Biochemist: The target is a bacterial endonuclease: MYYIYAIVSEVDQRIYVGFTTDVQKRLKEHNNGKTTSTKGYRPWNILVVEEVTNREEARKREKYLKSGIGKEYLKRHRDT

Here is the starting antibody Fv, numbered sequentially along each chain: VH: QVQLQESGPGLVKPSETLSLTCTVSGFTVSFFYLHWVRQAPGKGLEWLGVINPSGRTLYNTPFTSRLTISVDTSKNQFSLKLSSVTAADTAVYYCARRNDTYFRHWGQGTLVTVSS VL: EIVLTQSPDFQSVTPKEKVTITCRASQSVGTYLHWYQQKPDQSPKLLIKHISYLESGIPSRFSGSGSGTDFTLTINSLEAEDAATYYCQQLYDGRVTFGQGTKLEIK

In silico complex, binder last:
């Protein structure tokens, strides 16, 4: 089971998008400083988690959510 | 296997509070947007509200004064309370997990009848 | 509030015929328009997401099209098991609405 996730920084509200098979473990890694791109903006909170059915769908969805349009979608839902 | 299951009293008296619990398996409640939707007998689907991973809620406008959606992370459950019910609140109530902007996973639904 | 109006409310159809159901939104919903099938005493089942993308496990006779405010669900050769009520749904701006539903029966 693959998950696309977006997390939001408590420091400056920036959004990071990734994918994983274990969201809880991956979130802990981010918040424990194990990921270079996110360690400077901890703590991080879940914004969105989405189920994807296969690797091809996961790559397409991740690319979308990392794009400008996808980030605007995520920002629109950040407060609700 | 992602599963959602509604539970609660099937009969509620007018003016009382309708209270339902959605018990889930295969996912962590605090990671997802979780919704309640109802359907009066012979009628269409009506969205009630949502709770997000931060614990914030958004309710459909007619229900803002009567509806409470909450999460119990220790039990991996989320719940609905609808106060001051009338016969118009008789419906099948569904819990659903949002994926993107659509609903892939639904509970089986539970009928709640409001009657004296 | 974004209102979704479906047409028709009800249709009695013969197997193997093409069925078209429309959904009109009171304002643009972008690509955030989805379709569900609901059989009696069952929960809704996701058919099509984002206007035209078929959900995994849904037969290819189902398709979706449209843009902006006008959307269409098509069943391209009706099967007996397709007798159900169909709903469109949007989630553009945080609040969900459903169309009123279209009930299909088999003649």
């Amino acid at each position: 089971m693959y998950y696309i996730y977006a997390i939001v920084s408590e420091v400056d509200q920036r959004i990071y998008v990734g994918f994983t098979t274990d969201v809880q473990k991956r979130l802990k890694e981010h918040n424990n400083g194990k990921t270079t791109s996110t360690k400077g903006y901890r703590p991080w909170n879940i914004l969105v988690v989405e189920e994807v059915t296969n690797r091809e769908e996961a790559r397409k969805r991740e690319k979308y959510l990392k794009s400008g349009i996808g980030k605007e979608y995520l920002k629109r839902h950040r407060d609700t | 296997q992602v599963q959602l299951q509604e539970s609660g009293p099937g009969l509620v008296k007018p003016s009382e509070t309708l209270s339902l619990t959605c018990t889930v398996s295969g996912f962590t409640v605090s990671f997802f947007y979780l919704h309640w939707v109802r359907q009066a007998p012979g009628k269409g689907l009506e969205w009630l509200g949502v709770i997000n991973p931060s614990g914030r809620t958004l309710y459909n406008t007619p229900f803002t004064s009567r509806l409470t959606i909450s999460v119990d992370t220790s039990k991996n459950q989320f719940s609905l309370k609808l106060s001051s019910v009338t016969a118009a609140d008789t419906a099948v109530y569904y819990c659903a997990r949002r994926n993107d902007t659509y609903f892939r996973h639904w509970g089986q639904g539970t009928l709640v009848t409001v009657s004296s | 509030e974004i209102v979704l109006t479906q047409s028709p409310d009800f249709q009695s159809v013969t197997p193997k015929e093409k069925v078209t159901i429309t959904c009109r939104a009171s304002q643009s919903v972008g690509t955030y328009l989805h379709w569900y099938q609901q059989k009696p005493d069952q929960s809704p089942k996701l058919l099509i997401k984002h206007i035209s993308y078929l959900e995994s496990g849904i037969p290819s006779r189902f398709s979706g099209s449209g843009s902006g405010t006008d959307f269409t669900l098509t069943i391209n050769s009706l099967e007996a098991e397709d007798a159900a009520t169909y709903y469109c749904q949007q989630l553009y701006d945080g609040r969900v609405t459903f169309g009123q539903g279209t009930k299909l029966e088999i003649k």

Structural biologist: Every structure and binding outcome here is computed, not measured.

Biochemist: What does heavy Y33W do?

Structural biologist: It is predicted to bind far better, and becomes the baseline. In CDR-H1, Tyr33 lies against target Thr80 and hydrogen-bonds to the backbone there and at His77. Trp33 instead bonds to the backbone of target Leu47 and rests on Val48 and His77, so the larger ring probably helps by bridging a strand and a helix. Heavy Arg98 also gains a hydrogen bond to target His77, while heavy Arg56 trades its salt bridge with target Asp79 for a bond to the Thr80 backbone.

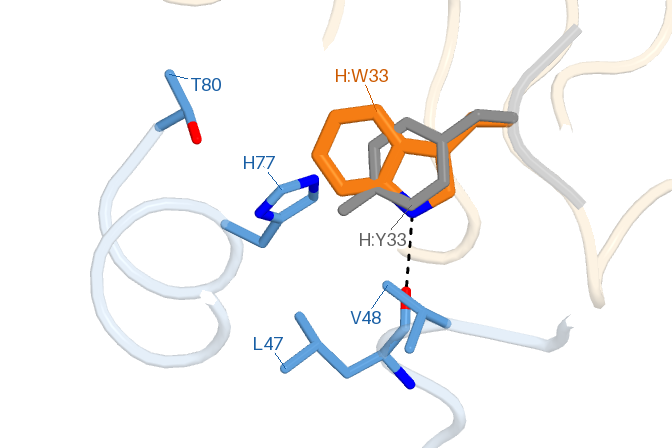
Heavy Y33W, with the old side chain gray, the new one orange, and target Leu47, Val48, His77 and Thr80 blue. Only one of the repeated predictions is pictured each time, with dashes for its possible hydrogen bonds; the text follows the consensus of the predictions, so the two can differ.

Biochemist: And heavy R56S, in CDR-H2?

Structural biologist: That swap is predicted to diminish binding, so Arg56 stays. Serine loses the hydrogen bond to the backbone of target Thr80 and finds no lasting partner. New contacts elsewhere, with target Tyr73, Arg76 and His77, apparently don't compensate.

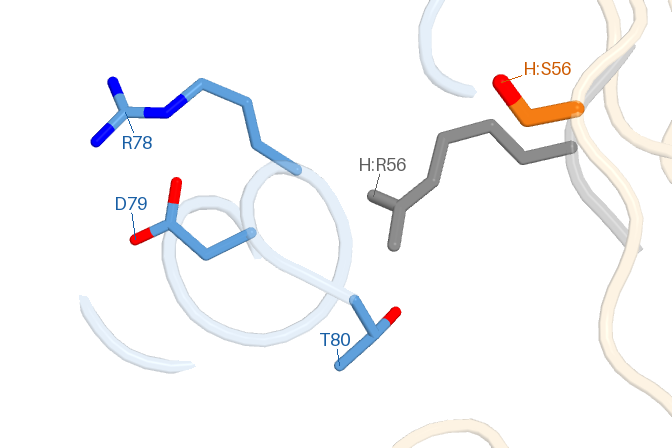
Heavy R56S beside target Arg78, Asp79 and Thr80.

Biochemist: What about heavy R104H, in CDR-H3?

Structural biologist: It is predicted to be neutral, and the baseline stands. Arginine's salt bridge with target Glu51 gives way to a glancing touch. The bridge seems dispensable, perhaps because heavy Arg97 also pairs with that glutamate.

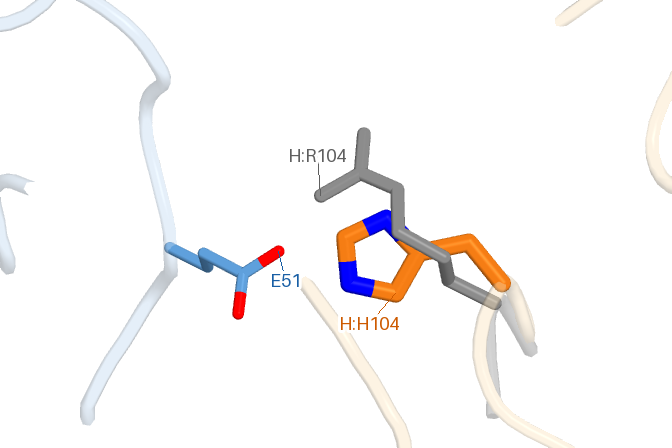
Heavy R104H beside target Glu51.

Biochemist: Suppose heavy N99D and D100Y come together in that loop?

Structural biologist: The variant is predicted to bind far worse, and is dropped. Asp99 keeps asparagine's hydrogen bond to the backbone of target Glu51, but puts a negative charge beside that acid. Tyr100 spreads over target Val48, Glu50, Arg61, Leu65 and Tyr73, yet gives up aspartate's salt bridge with Arg61. Either change could be responsible.

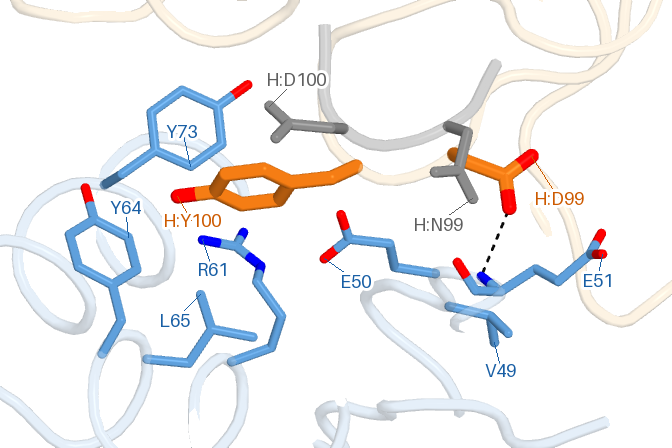
Heavy N99D and D100Y among target Glu50, Glu51, Arg61, Leu65 and Tyr73.

Biochemist: How does heavy N52E fare?

Structural biologist: It is predicted to be strongly deleterious, so Asn52 remains. This CDR-H2 asparagine has no stable target contact, and glutamate only grazes target Thr80. Heavy Trp33 loses its packing against target Val48, which may contribute, but the contacts don't fully explain so large a loss.

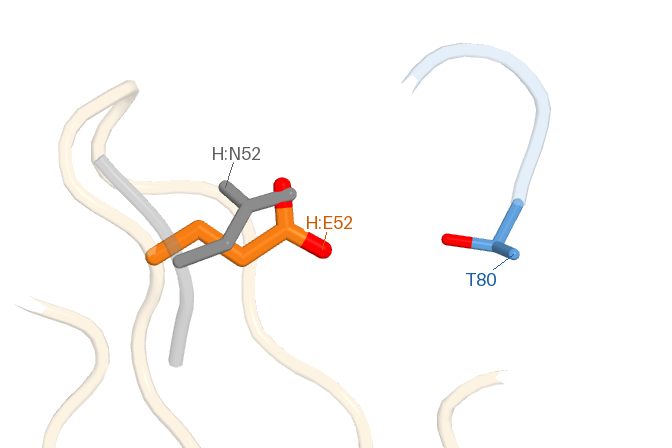
Heavy N52E near target Thr80.

Biochemist: What happens with heavy F31L, in CDR-H1?

Structural biologist: Predicted binding is about the same, and Phe31 is retained. Both side chains cover target Val23, Gln24 and Ile46, suggesting that this largely hydrophobic patch doesn't need an aromatic partner.

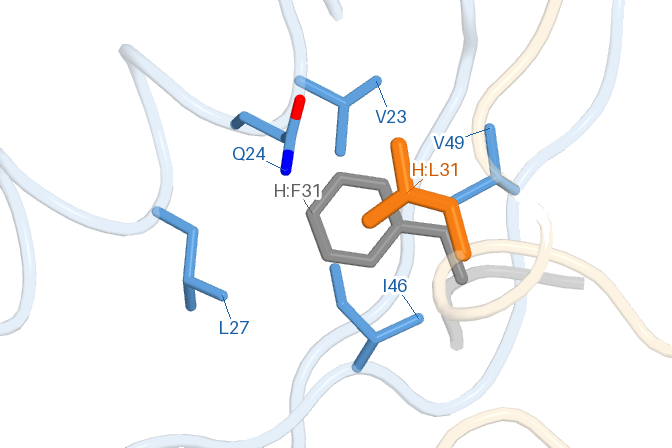
Heavy F31L with target Val23, Gln24 and Ile46.

Biochemist: And heavy P53L with heavy T101V?

Structural biologist: Together they are predicted to diminish binding sharply, and neither is kept. In the baseline, Pro53 of CDR-H2 sits against target Ile46, and Thr101 of CDR-H3 against target Tyr73. The variant can't be placed reliably on the target, so its contacts are unknown, and neither swap can be singled out.

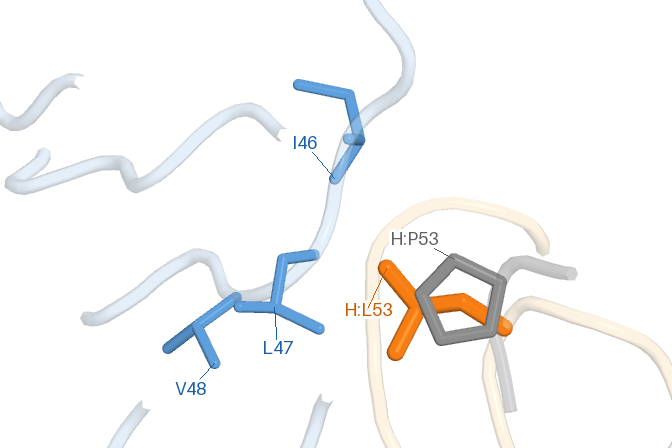
Heavy P53L near target Ile46, Leu47 and Val48.

Biochemist: What does heavy N99L do alone?

Structural biologist: It is predicted to bind far worse, leaving the baseline unchanged. Asn99 nestles against target Glu50 and Glu51 and hydrogen-bonds to the latter's backbone. Leucine is similar in size, but its side chain can't form that bond. That is a plausible cause, though the variant's binding geometry is uncertain.

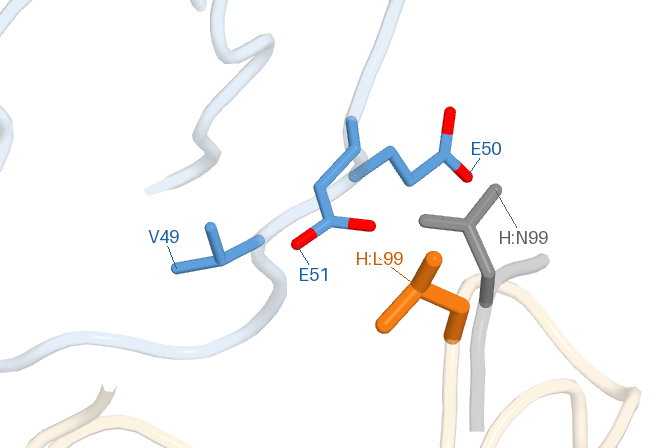
Heavy N99L with target Val49, Glu50 and Glu51.

Biochemist: What about heavy W33L?

Structural biologist: A large drop in binding is predicted, so Trp33 stays. Leucine still reaches target Val48, but loses the contact with His77 and the bond to the Leu47 backbone. Hydrophobicity alone appears insufficient here.

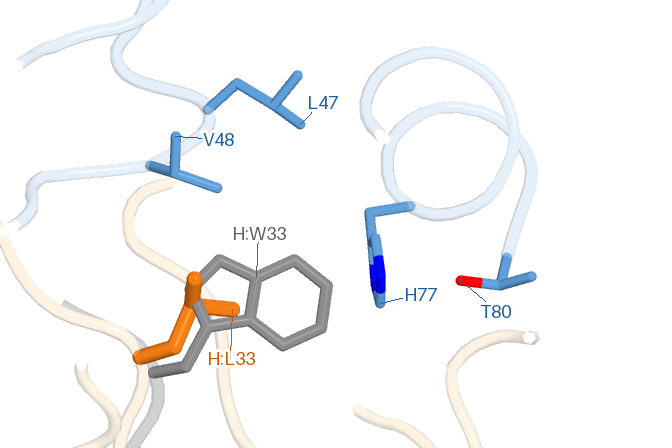
Heavy W33L among target Leu47, Val48, His77 and Thr80.

Biochemist: And heavy W33H?

Structural biologist: It is predicted to bind worse than the baseline, though less severely than leucine, and is set aside. Histidine only brushes target Leu47, Val48, His77 and Thr80, and heavy Arg56 loses its bond to that threonine. Histidine is aromatic and can donate a hydrogen bond, but probably lacks tryptophan's reach.

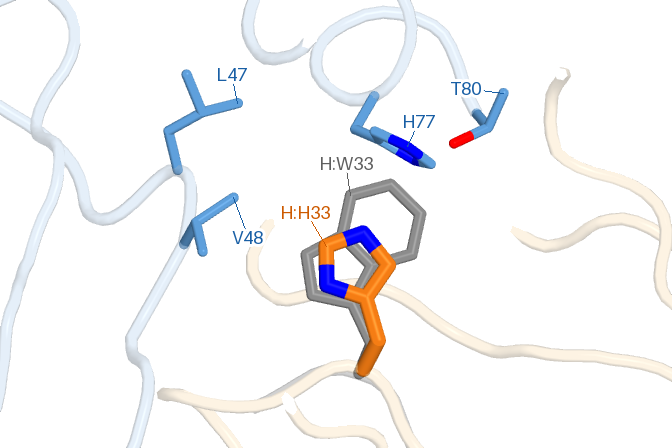
Heavy W33H among target Leu47, Val48, His77 and Thr80.

Biochemist: How about heavy R104A with light Y92E?

Structural biologist: The pair is predicted to boost binding, and both swaps enter the baseline. Ala104 gives up the salt bridge with target Glu51, while light position 92, in CDR-L3, has no persistent target contact before or after. Its neighbor, light Asp93, gains a salt bridge with target Arg76. Extra negative charge near that arginine might help, but the contacts don't settle the cause, and neither swap can take sole credit.

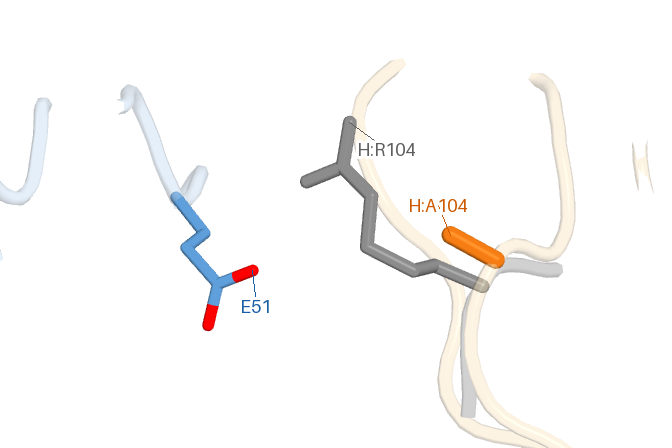
Heavy R104A beside target Glu51.

Biochemist: What does heavy D100F do?

Structural biologist: It is predicted to be highly deleterious, so Asp100 is kept. Aspartate, although close to target Glu50, forms a salt bridge with target Arg61. Phenylalanine lies against both, plus Leu65 and Tyr73, but offers no charge, and light Asp93 loses its bridge too. As with tyrosine here, added packing seems a poor substitute for the charge pair.

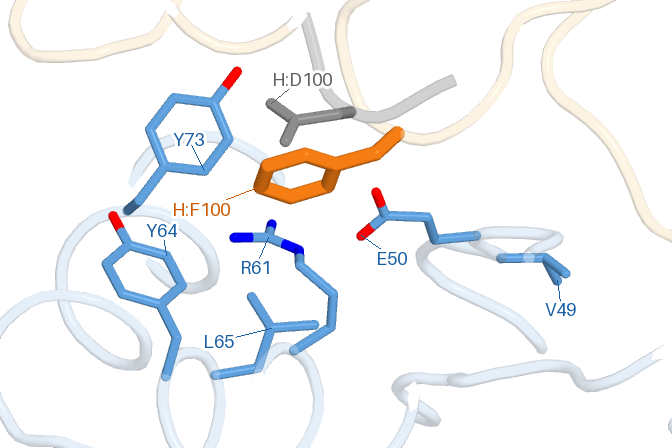
Heavy D100F among target Glu50, Arg61, Leu65 and Tyr73.

Biochemist: And heavy R56H combined with heavy N99G?

Structural biologist: That variant is predicted to bind far worse, and isn't carried forward. It removes the arginine that bonds to the target backbone at Arg78 and Thr80, and the asparagine that does so at Glu51. Glycine may also loosen CDR-H3, but no dependable arrangement emerges, and the two effects can't be separated.

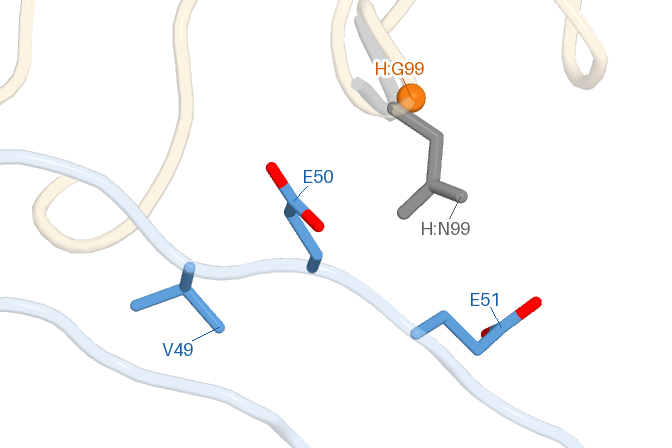
Heavy N99G, laid onto the earlier design's pose, with target Val49, Glu50 and Glu51.

Biochemist: What about heavy R56K?

Structural biologist: The swap is predicted to be neutral, so the baseline holds. Lysine loses the bonds to the backbone of target Arg78 and Thr80 and makes no regular contact. Since serine also lacks contacts but fares worse, a long, positive side chain may matter more than those bonds.

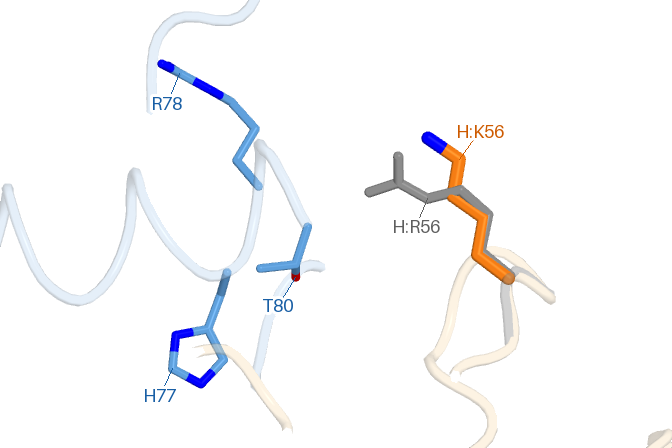
Heavy R56K near target His77, Arg78 and Thr80.

Biochemist: How does heavy N99R turn out?

Structural biologist: It is predicted to diminish binding greatly, and Asn99 stays. Arginine might seem suited to target Glu50 and Glu51, but the modelled complex is too uncertain to assign contacts. Asparagine's compact fit and its bond to the target backbone probably count for more than opposite charge.

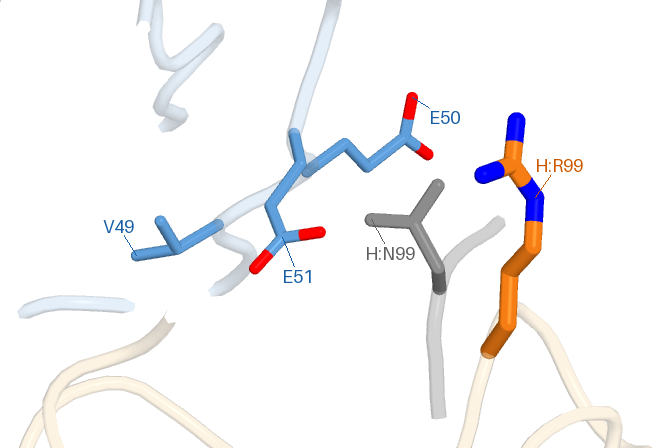
Heavy N99R with target Val49, Glu50 and Glu51.

Biochemist: And light D93N, in CDR-L3?

Structural biologist: Predicted binding hardly changes, and the swap isn't adopted. The salt bridge with target Arg76 goes, leaving asparagine only faint contact with Arg76 and Thr80. That argues against this bridge explaining the earlier pair's gain.

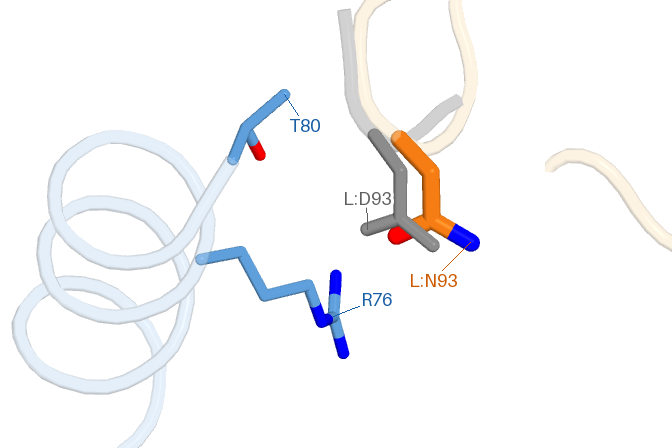
Light D93N near target Arg76 and Thr80.

Biochemist: What does light G94L do next door?

Structural biologist: It is predicted to be beneficial, and joins the baseline. Glycine has no consistent contact, whereas leucine settles against target His77 and Thr80, which heavy Trp33 also touches. Extending that packed patch probably explains the gain, even as light Asp93 loses its bridge to target Arg76.

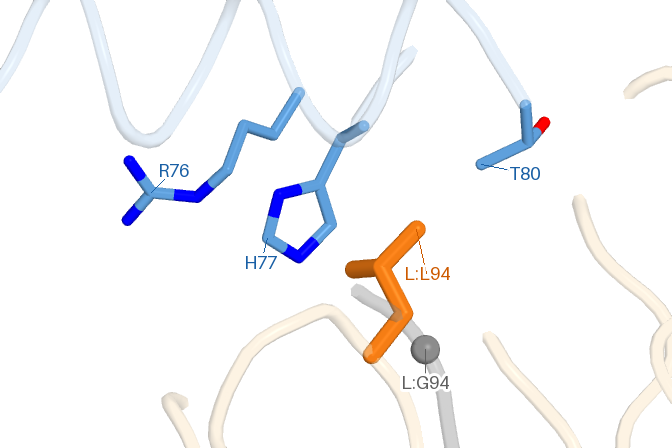
Light G94L with target Arg76, His77 and Thr80.

Biochemist: Which design is best overall?

Structural biologist: The one carrying heavy Y33W and R104A with light Y92E and G94L, which is predicted to bind far better than the start: VH: QVQLQESGPGLVKPSETLSLTCTVSGFTVSFFWLHWVRQAPGKGLEWLGVINPSGRTLYNTPFTSRLTISVDTSKNQFSLKLSSVTAADTAVYYCARRNDTYFAHWGQGTLVTVSS VL: EIVLTQSPDFQSVTPKEKVTITCRASQSVGTYLHWYQQKPDQSPKLLIKHISYLESGIPSRFSGSGSGTDFTLTINSLEAEDAATYYCQQLEDLRVTFGQGTKLEIK

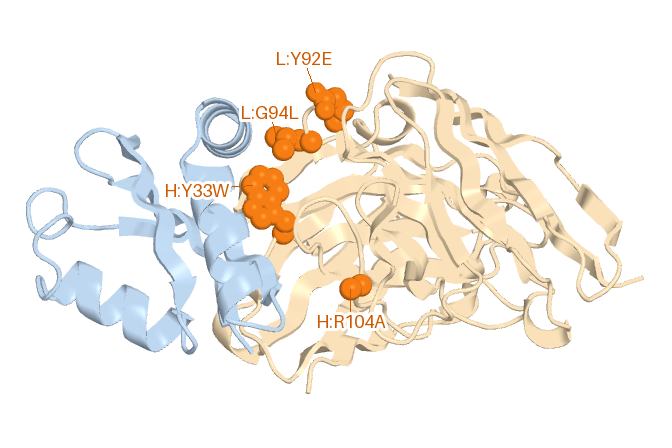
The whole final complex, with the target pale blue, the binder pale orange, and side chains that differ from the start as orange spheres.

Biochemist: So what does this target want from a binder?

Structural biologist: The predictions favor tryptophan at heavy 33, spanning target Leu47, Val48 and His77, and leucine at light 94, against target His77 and Thr80. In heavy CDR-H3, they favor a compact, neutral Asn99 bonding to the backbone of target Glu51, and an acidic Asp100 facing target Arg61. Heavy 31 accepts either phenylalanine or leucine, and heavy 56 either arginine or lysine. The salt bridges from heavy 104 and light 93 look optional.

On the heavy chain, the predictions disfavor smaller residues at 33, glutamate at 52, serine at 56, replacing Asn99, aromatic rings at 100, and the P53L and T101V combination. Added bulk appears to pay near target His77, but not where it displaces a well-placed polar side chain.